# Side-chain swaps in a minibinder for a Pseudovibrio thioesterase domain

Our target is a thioesterase domain-containing protein from Pseudovibrio, possibly a single domain of a larger chain. The site combines a hydrophobic patch on its helices with polar and charged residues, mostly in nearby loops.

Here is the target: MDVKVMSGLEFLKAMQKAGNRPPMAETMNVDIDCIEDGLVRFKCIPTNDHLNPGGTVHGGYAATALDSVLSLAVQTKLKDAFSFRGTSELNVKFIRPIKVGQVLYAEGRVVSMTRQTGISAGEILDEDGKIFAYASGTVMIKPES

And here is our starting minibinder, 74 residues long: DDDDEEEAALKELVEKAKGMDAEELARLAFRVARLADKDPNQPLQMALYFLEVQLSERDPEKFREFLRRRRRRR

This is the structural model for those sequences.
């Protein structure tokens, strides 16, 4: 029996339409800003809960936001949402310190798809286009015939 | 292949869930959530997300209760 399920793009759009913030999105204070074929962007507003001991937003905040959009960008390329596996490599460059209350956009875009992987890259920008972090990553997928 | 069989079974379950009432669907979602918490793997997590979407569309009140119950267990 062939069971047809949503594509990755359809699945993510359905998640957005449902209107519930997943627990991680609530924890990170992020919202989906855009979902397109090969591109996902989050609107991110860090809070005091995301501070490191030195008083700036923890690098892990940026890494988490970037990991999310880079992997979900690959999800949008999948004909079967169940083909998604997960991030195998994430490389992050922290460029500028992030402050509580900043309005930031984390955007991930697919660079290349192979049978077993998606390569994606992205950045965190403020509203003026200033770059705060950059990442690239490899996302594992189940081959689709 | 055990992983392919599990994934196929989970896809069938997600499809059957479309015909369930909200109470059945909520109970199914809790069972899948418990399995995913015990042995987190990609097919189980994907199935859980699909069931959550279905529950949220079918009965938003039961979906909010599902989320509250899951938060208490954490």
């Amino acid at each position: 029996m062939d069971v047809k399920v949503m594509s990755g793009l359809e699945f993510l759009k359905a998640m957005q339409k449902a209107g519930n913030r997943p627990p991680m999105a609530e924890t990170m204070n992020v919202d989906i800003d855009c979902i397109e074929d090969g591109l996902v962007r989050f609107k991110c507003i860090p809070t005091n809960d995301h501070l490191n001991p030195g008083g700036t937003v923890h690098g892990g905040y940026a890494a988490t936001a970037l990991d999310s959009v880079l992997s979900l960008a690959v999800q949008t390329k999948l004909k079967d949402a169940f083909s998604f596996r997960g991030t195998s490599e994430l490389n992050v460059k922290f460029i500028r310190p992030i402050k509580v209350g900043q309005v930031l956009y984390a955007e991930g875009r697919v660079v290349s798809m192979t049978r077993q992987t998606g390569i994606s890259a992205g950045e965190i920008l403020d509203e003026d286009g200033k770059i705060f972090a950059y990442a690239s990553g490899t996302v594992m997928i189940k081959p689709e015939s | 292949d055990d992983d392919d069989e599990e994934e196929a079974a989970l896809k069938e379950l997600v499809e059957k869930a479309k015909g369930m009432d909200a109470e059945e669907l909520a109970r199914l979602a809790f069972r899948v959530a418990r399995l995913a918490d015990k042995d987190p793997n990609q097919p189980l997590q994907m199935a859980l997300y699909f069931l959550e979407v279905q529950l949220s569309e079918r009965d938003p009140e039961k979906f909010r209760e599902f989320l509250r119950r899951r938060r208490r267990r954490r």

All structures here are modeled, so every effect on binding is a prediction rather than a measurement.

At the outset, binder helix 3 lays Met46, Tyr49, Phe50 and Val53 across target Met6, Phe11, Ala14, Met15, Ala81 and Phe82. Helix 1 meets the target's N-terminal loop and its charged Asp80, Arg85 and Lys142, while helix 4 touches target Asn20. At each step we compare a variant with the template, the best design so far.

## Step 1

We begin with Glu12→Val in binder helix 1, which is expected to leave affinity about the same. Glutamate rests against target Val3, whereas valine only grazes it, suggesting that this contact matters little. The template stays.

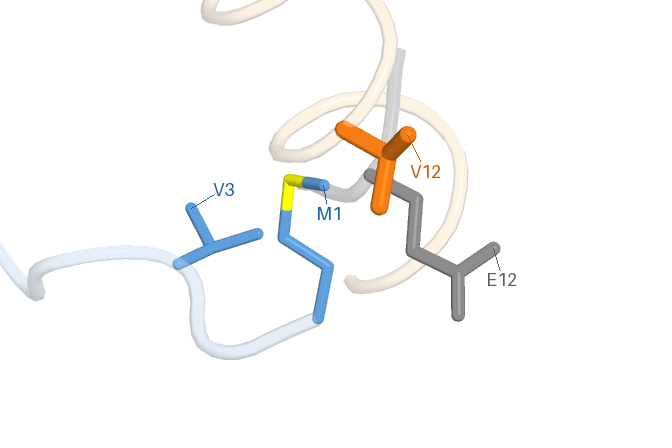
Glu12→Val near target Met1 and Val3, with the old side chain gray, the new one orange and target residues blue. Dashes in these pictures mark polar contacts in a single prediction; only those that persist from model to model count as bonds in the text.

## Step 2

The paired swaps Glu7→Asp + Lys11→Arg are expected to reduce affinity. In helix 1, Glu7 forms salt bridges with target Arg85 and Lys142, and Lys11 with target Asp80. The variant cannot be placed reliably on the target. Both charges are conserved, so reach or shape may matter, but we cannot blame either swap alone. We keep neither.

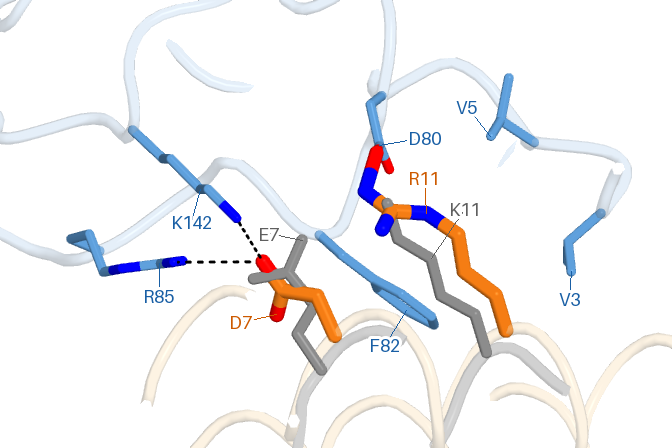
Glu7→Asp + Lys11→Arg with target Val3, Val5, Asp80, Phe82, Arg85 and Lys142.

## Step 3

With Glu15→Arg + Phe63→Ile, predicted affinity hardly moves. In helix 1, arginine leans on target Val3 as glutamate does. In helix 4, the smaller isoleucine nearly loses touch with target Asn20, while binder Ser56 gains a hydrogen bond to it. These changes may offset each other, and the template stands.

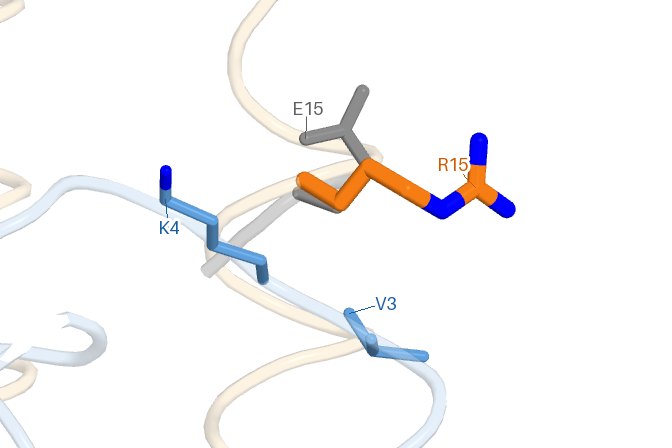
Glu15→Arg beside target Val3 and Lys4.

## Step 4

Next comes Leu67→Lys in helix 4, which is expected to enhance affinity. Leucine has no lasting contact with the target, but lysine's long chain carries an amine that hydrogen-bonds to target Asn20. Binder Glu52 now also bonds to and packs against Asn20, and binder Tyr49 reaches target Met15. A small polar network appears to form, and this variant becomes the template.

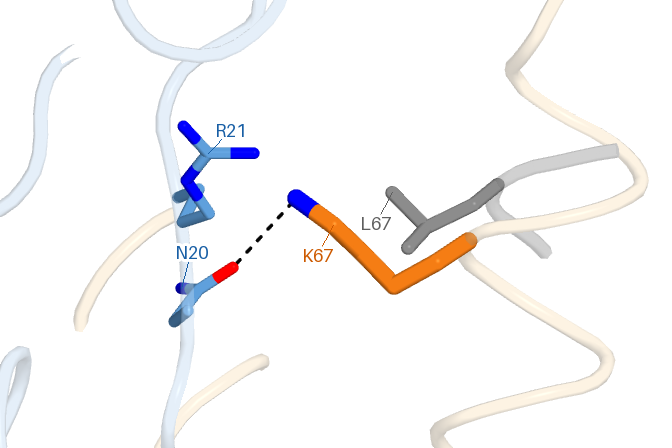
Leu67→Lys beside target Asn20 and Arg21.

## Step 5

At the same position, Lys67→Arg is expected to reduce affinity. Arginine trades the hydrogen bond with target Asn20 for one to the Arg21 backbone and a salt bridge with Glu26. Binder Glu52 also stops packing against Asn20. Positive charge alone seems insufficient, so lysine stays.

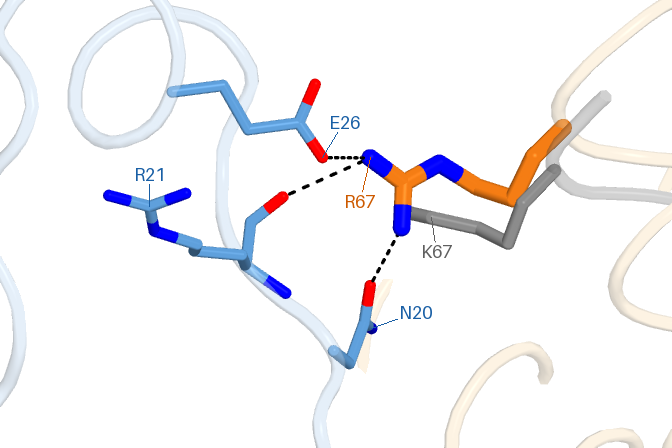
Lys67→Arg with target Asn20, Arg21 and Glu26.

## Step 6

Now take Lys67→Trp, which is expected to reduce affinity sharply. The modeled complex is too uncertain for us to read its contacts. Plausibly, a bulky, rigid indole cannot replace the flexible amine that reaches target Asn20. We keep the template.

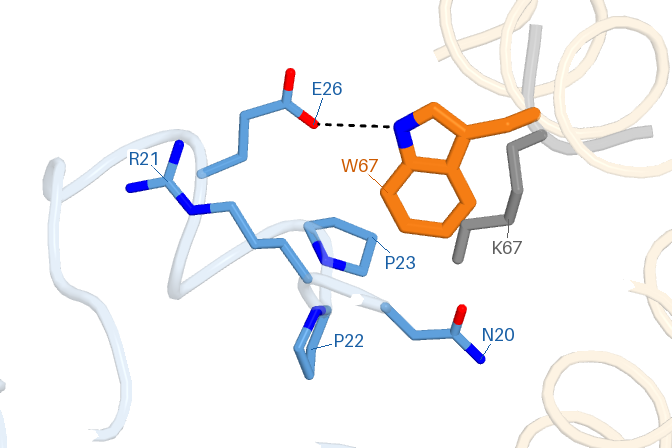
Lys67→Trp with target Asn20, Arg21, Pro22, Pro23 and Glu26.

## Step 7

For Lys67→Tyr, the prediction is a large reduction in affinity. Tyrosine hydrogen-bonds to the backbone of target Arg21 instead of to Asn20, and binder Glu52 loses its packing against Asn20. Arginine does much the same, so these contacts do not fully explain the heavier penalty. Lysine remains.

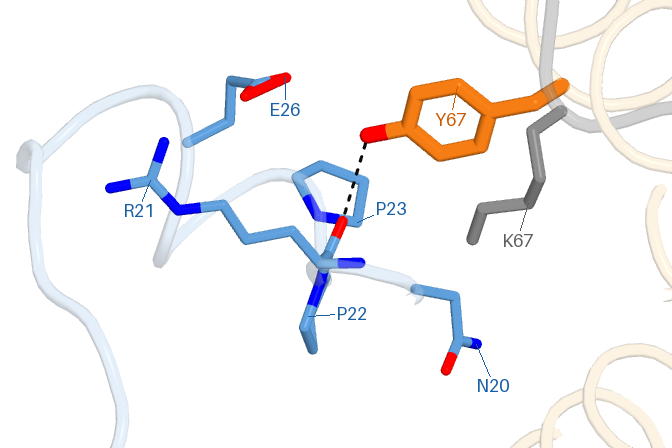
Lys67→Tyr with target Asn20, Arg21, Pro22, Pro23 and Glu26.

## Step 8

Over in helix 3, Val53→Trp is expected to reduce affinity greatly. Valine sits against target Ala14 and Met15, while the tryptophan variant has no dependable placement. The ring may simply be too large for the space against this target helix. We discard the swap.

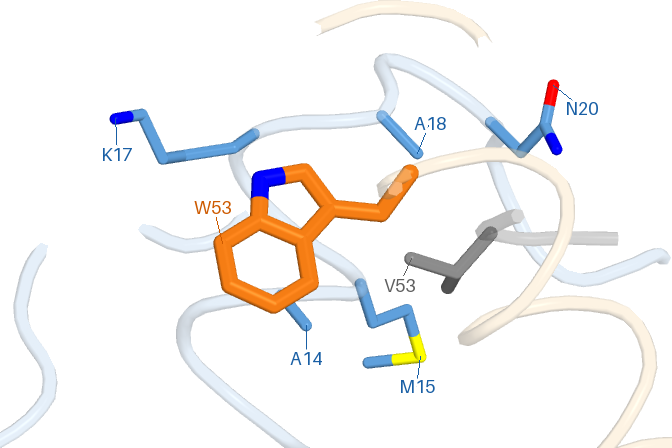
Val53→Trp among target Ala14, Met15, Lys17, Ala18 and Asn20.

## Step 9

Early in helix 3, Gln42→Pro is expected to enhance affinity. In the current template, glutamine lies against target Phe84, whereas proline rests on Arg85. Proline restricts the backbone and is often tolerated at the start of a helix, so it may steady this end of the binding surface. We carry it forward.

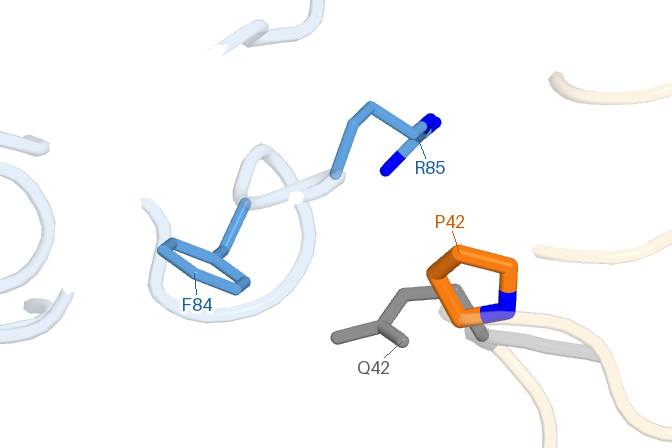
Gln42→Pro beside target Phe84 and Arg85.

## Step 10

Back in helix 1, Glu7→Lys is expected to reduce affinity severely. Glutamate, although close to the like charge of target Asp80, touches Phe82 and pairs with Arg85 and Lys142. Lysine gives no trustworthy arrangement to inspect, but repulsion from those positive residues is a reasonable guess. The template is unchanged.

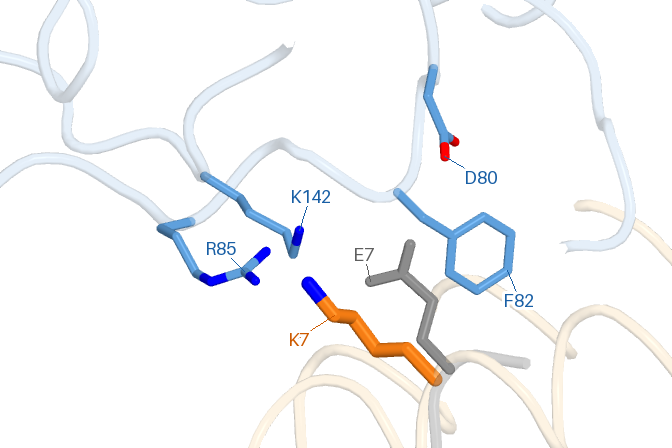
Glu7→Lys with target Asp80, Phe82, Arg85 and Lys142.

## Step 11

Lys67→Tyr returns, now with Pro42 in place, and is again expected to reduce affinity steeply. Tyrosine keeps the bond to the target Arg21 backbone that lysine makes in this template, adding packing against Arg21 and a hydrogen bond to Glu26. But binder positions 67 and 52 both let go of target Asn20, and binder Val53 leaves target Ala14. The new contacts apparently cannot compensate, so we retain lysine.

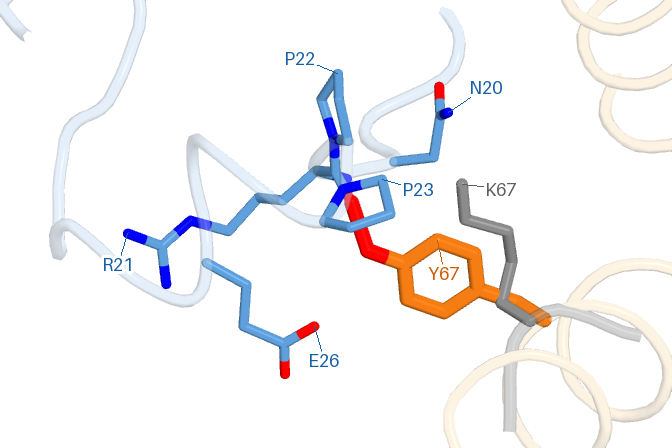
Lys67→Tyr near target Asn20, Arg21, Pro22, Pro23 and Glu26.

## Step 12

Glu15→Met, in helix 1, is expected to have little effect on affinity. Its contact shifts from target Val3 to Val5. Binder Lys11 gains a hydrogen bond to the Val3 backbone, and binder Phe50 reaches Val5. Extra contact with this terminal loop seems to bring little, and Glu15 stays.

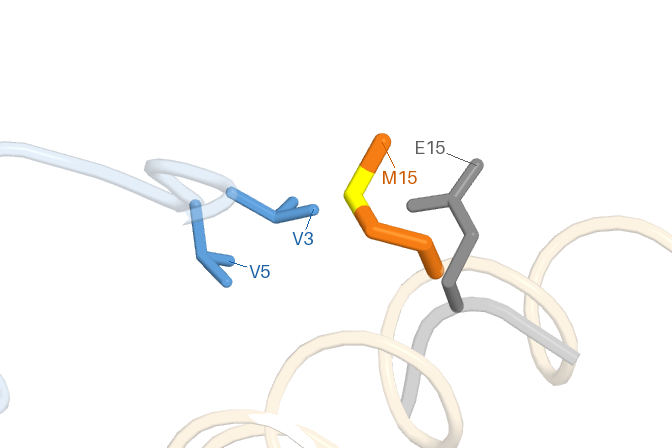
Glu15→Met beside target Val3 and Val5.

## Step 13

With Glu52→Met in helix 3, we expect much reduced affinity. Methionine still lies against target Asn20 but lacks glutamate's hydrogen bond, and binder Lys67 loses its own bond to Asn20. This suggests that the carboxylate helps organize the whole polar network. We keep glutamate.

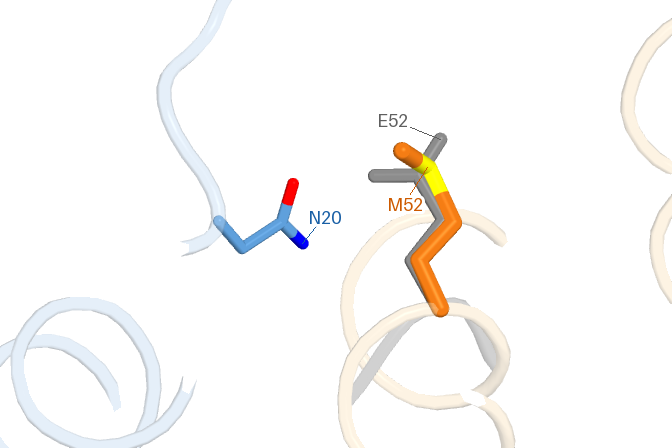
Glu52→Met beside target Asn20.

## Step 14

Together, Phe50→Gln + Arg58→Lys in helix 3 are expected to enhance affinity. Glutamine keeps phenylalanine's contacts with target Met6 and Phe11 but gives up Ala81 and Phe82. Neither residue at binder position 58 consistently touches the target. The contacts do not explain the gain, and we cannot credit either swap alone. Both enter the template.

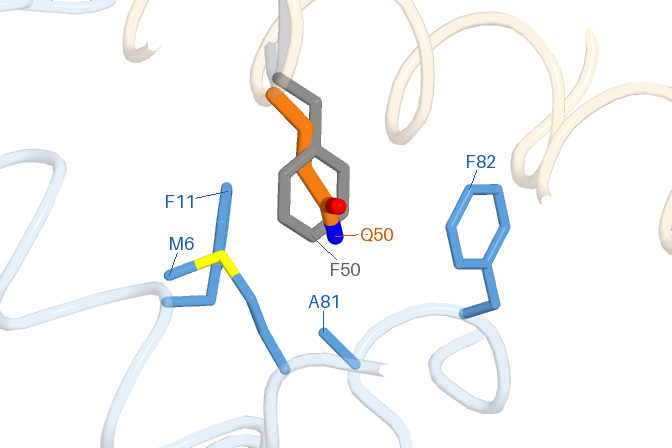
Phe50→Gln with target Met6, Phe11, Ala81 and Phe82.

## Step 15

The combination Glu7→Thr + Val53→Ile is expected to enhance affinity. Isoleucine, one carbon larger than valine, holds target Ala14 and Met15 and extends to Phe11. Threonine stays against target Phe82, shedding both glutamate's salt bridges and its like-charge encounter with Asp80. Binder Asp3 replaces Asp4 as the partner of target Lys142, though it comes near Asp80 itself. Fuller packing, altered electrostatics or both could be responsible, and we adopt the pair.

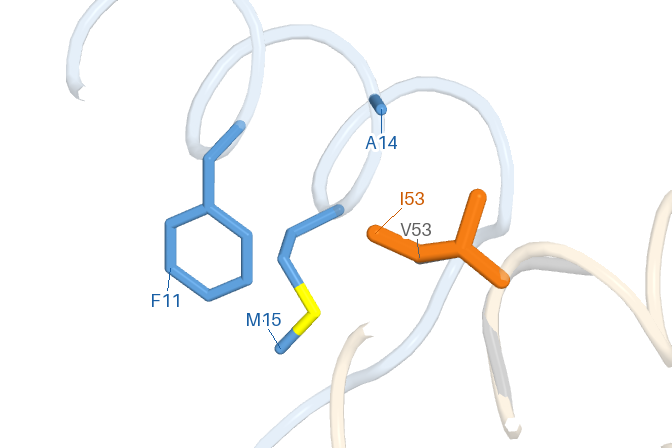
Val53→Ile with target Phe11, Ala14 and Met15.

## Step 16

Turning to helix 2, Glu24→Gln leaves expected affinity essentially level. Neither side chain makes lasting contact with the target, which probably explains why removing the charge matters so little. The template keeps Glu24.

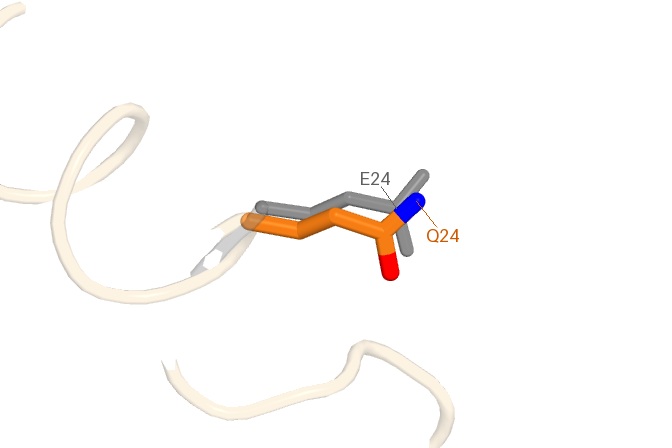
Glu24→Gln, with no target residue close enough to draw.

## Step 17

Also in helix 2, Leu35→Ala brings no appreciable change in predicted affinity. This position stays out of the interface before and after, and the binder seems to tolerate the smaller side chain. We stay with Leu35.

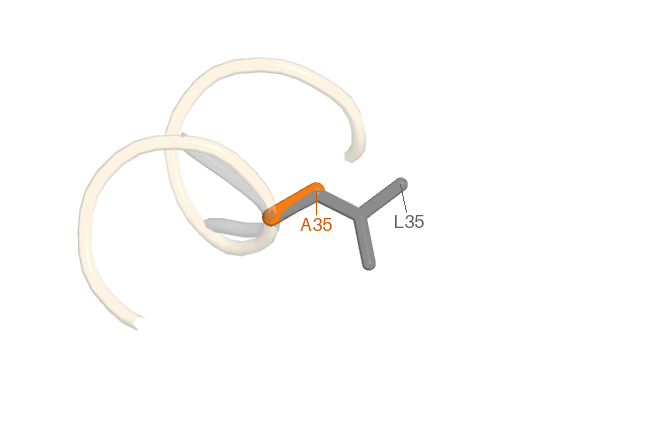
Leu35→Ala, with no target residue near enough to show.

## Step 18

Ile53→Glu, in helix 3, is expected to reduce affinity drastically. Glutamate touches target Ala14 but loses Phe11 and Met15, and placing a charge against this nonpolar patch is probably costly. New salt bridges, from binder Asp3 to target Arg85 and binder Asp4 to target Lys142, do not rescue it. Isoleucine stays.

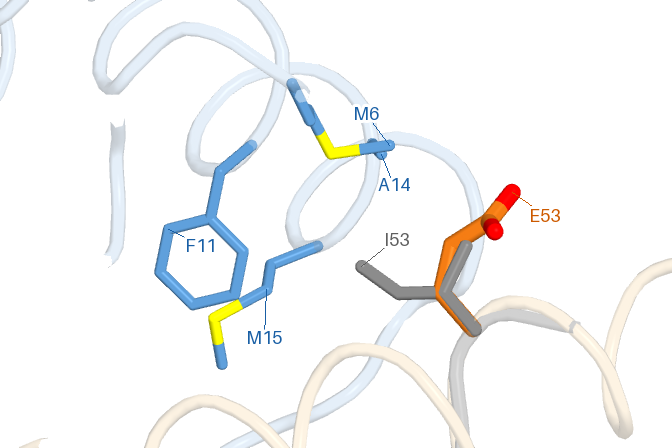
Ile53→Glu with target Met6, Phe11, Ala14 and Met15.

## Step 19

In helix 4, Lys67→Pro is expected to reduce affinity. Proline loses the hydrogen bond to target Asn20, finds no stable partner and may distort the helix. Binder Glu15 and Ser56 pick up target Met1 and Ala18, respectively, apparently without making up the loss. We keep lysine.

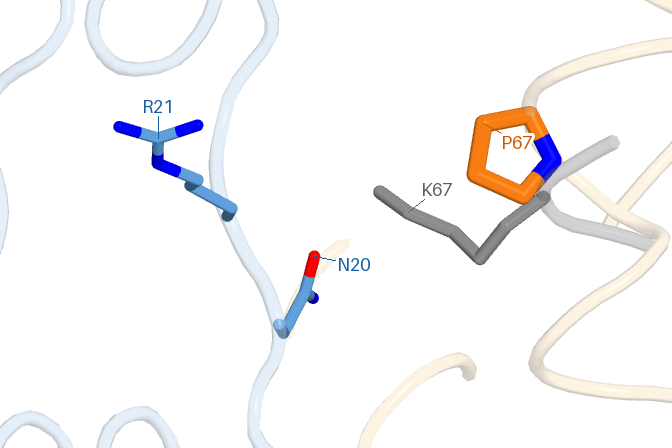
Lys67→Pro beside target Asn20 and Arg21.

## What this target wants from a binder

The best design comes from step 15 and carries Glu7→Thr + Gln42→Pro + Phe50→Gln + Val53→Ile + Arg58→Lys + Leu67→Lys. Together these swaps are expected to enhance affinity greatly over the start, and the interface is modeled with confidence.

Here is its sequence: DDDDEETAALKELVEKAKGMDAEELARLAFRVARLADKDPNPPLQMALYQLEIQLSEKDPEKFREFKRRRRRRR

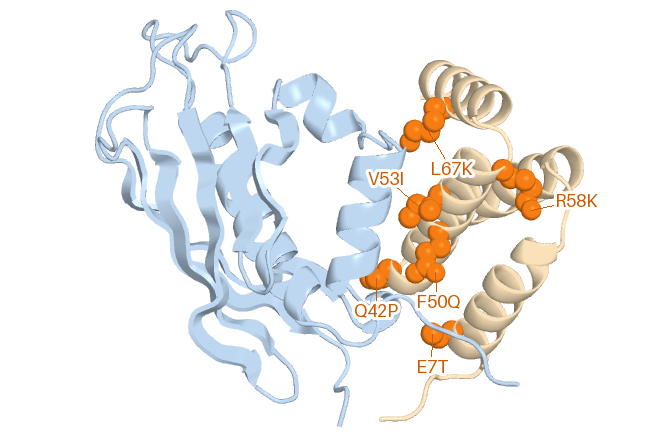
The final complex, with the target pale blue, the binder pale orange and side chains that differ from the start as orange spheres.

The predictions favor a largely hydrophobic face on helix 3, with binder Met46, Ala47, Tyr49 and Ile53 covering target Phe11, Ala14, Met15, Ala81 and Phe82. Binder position 53 suits a compact, branched, nonpolar side chain, and both tryptophan and glutamate fare poorly. Position 50 need not be aromatic, and proline is favored at position 42, against target Arg85.

Around target Asn20, they favor hydrogen bonds from binder Glu52 and Lys67, while binder Phe63 packs alongside and Arg71 pairs with target Glu26. Methionine at 52 and every replacement tried for Lys67 reduce predicted affinity, even when new contacts appear.

In helix 1, the favored design pairs Lys11 with target Asp80 and rests Thr7 on target Phe82, though threonine is tested only alongside Ile53. Lysine at binder position 7 is best avoided, as is Asp7 combined with Arg11. The swaps tried at binder positions 12, 15, 24 and 35 make little difference. Above all, the predictions favor covering the hydrophobic patch without crowding it while preserving the hydrogen bonds to target Asn20.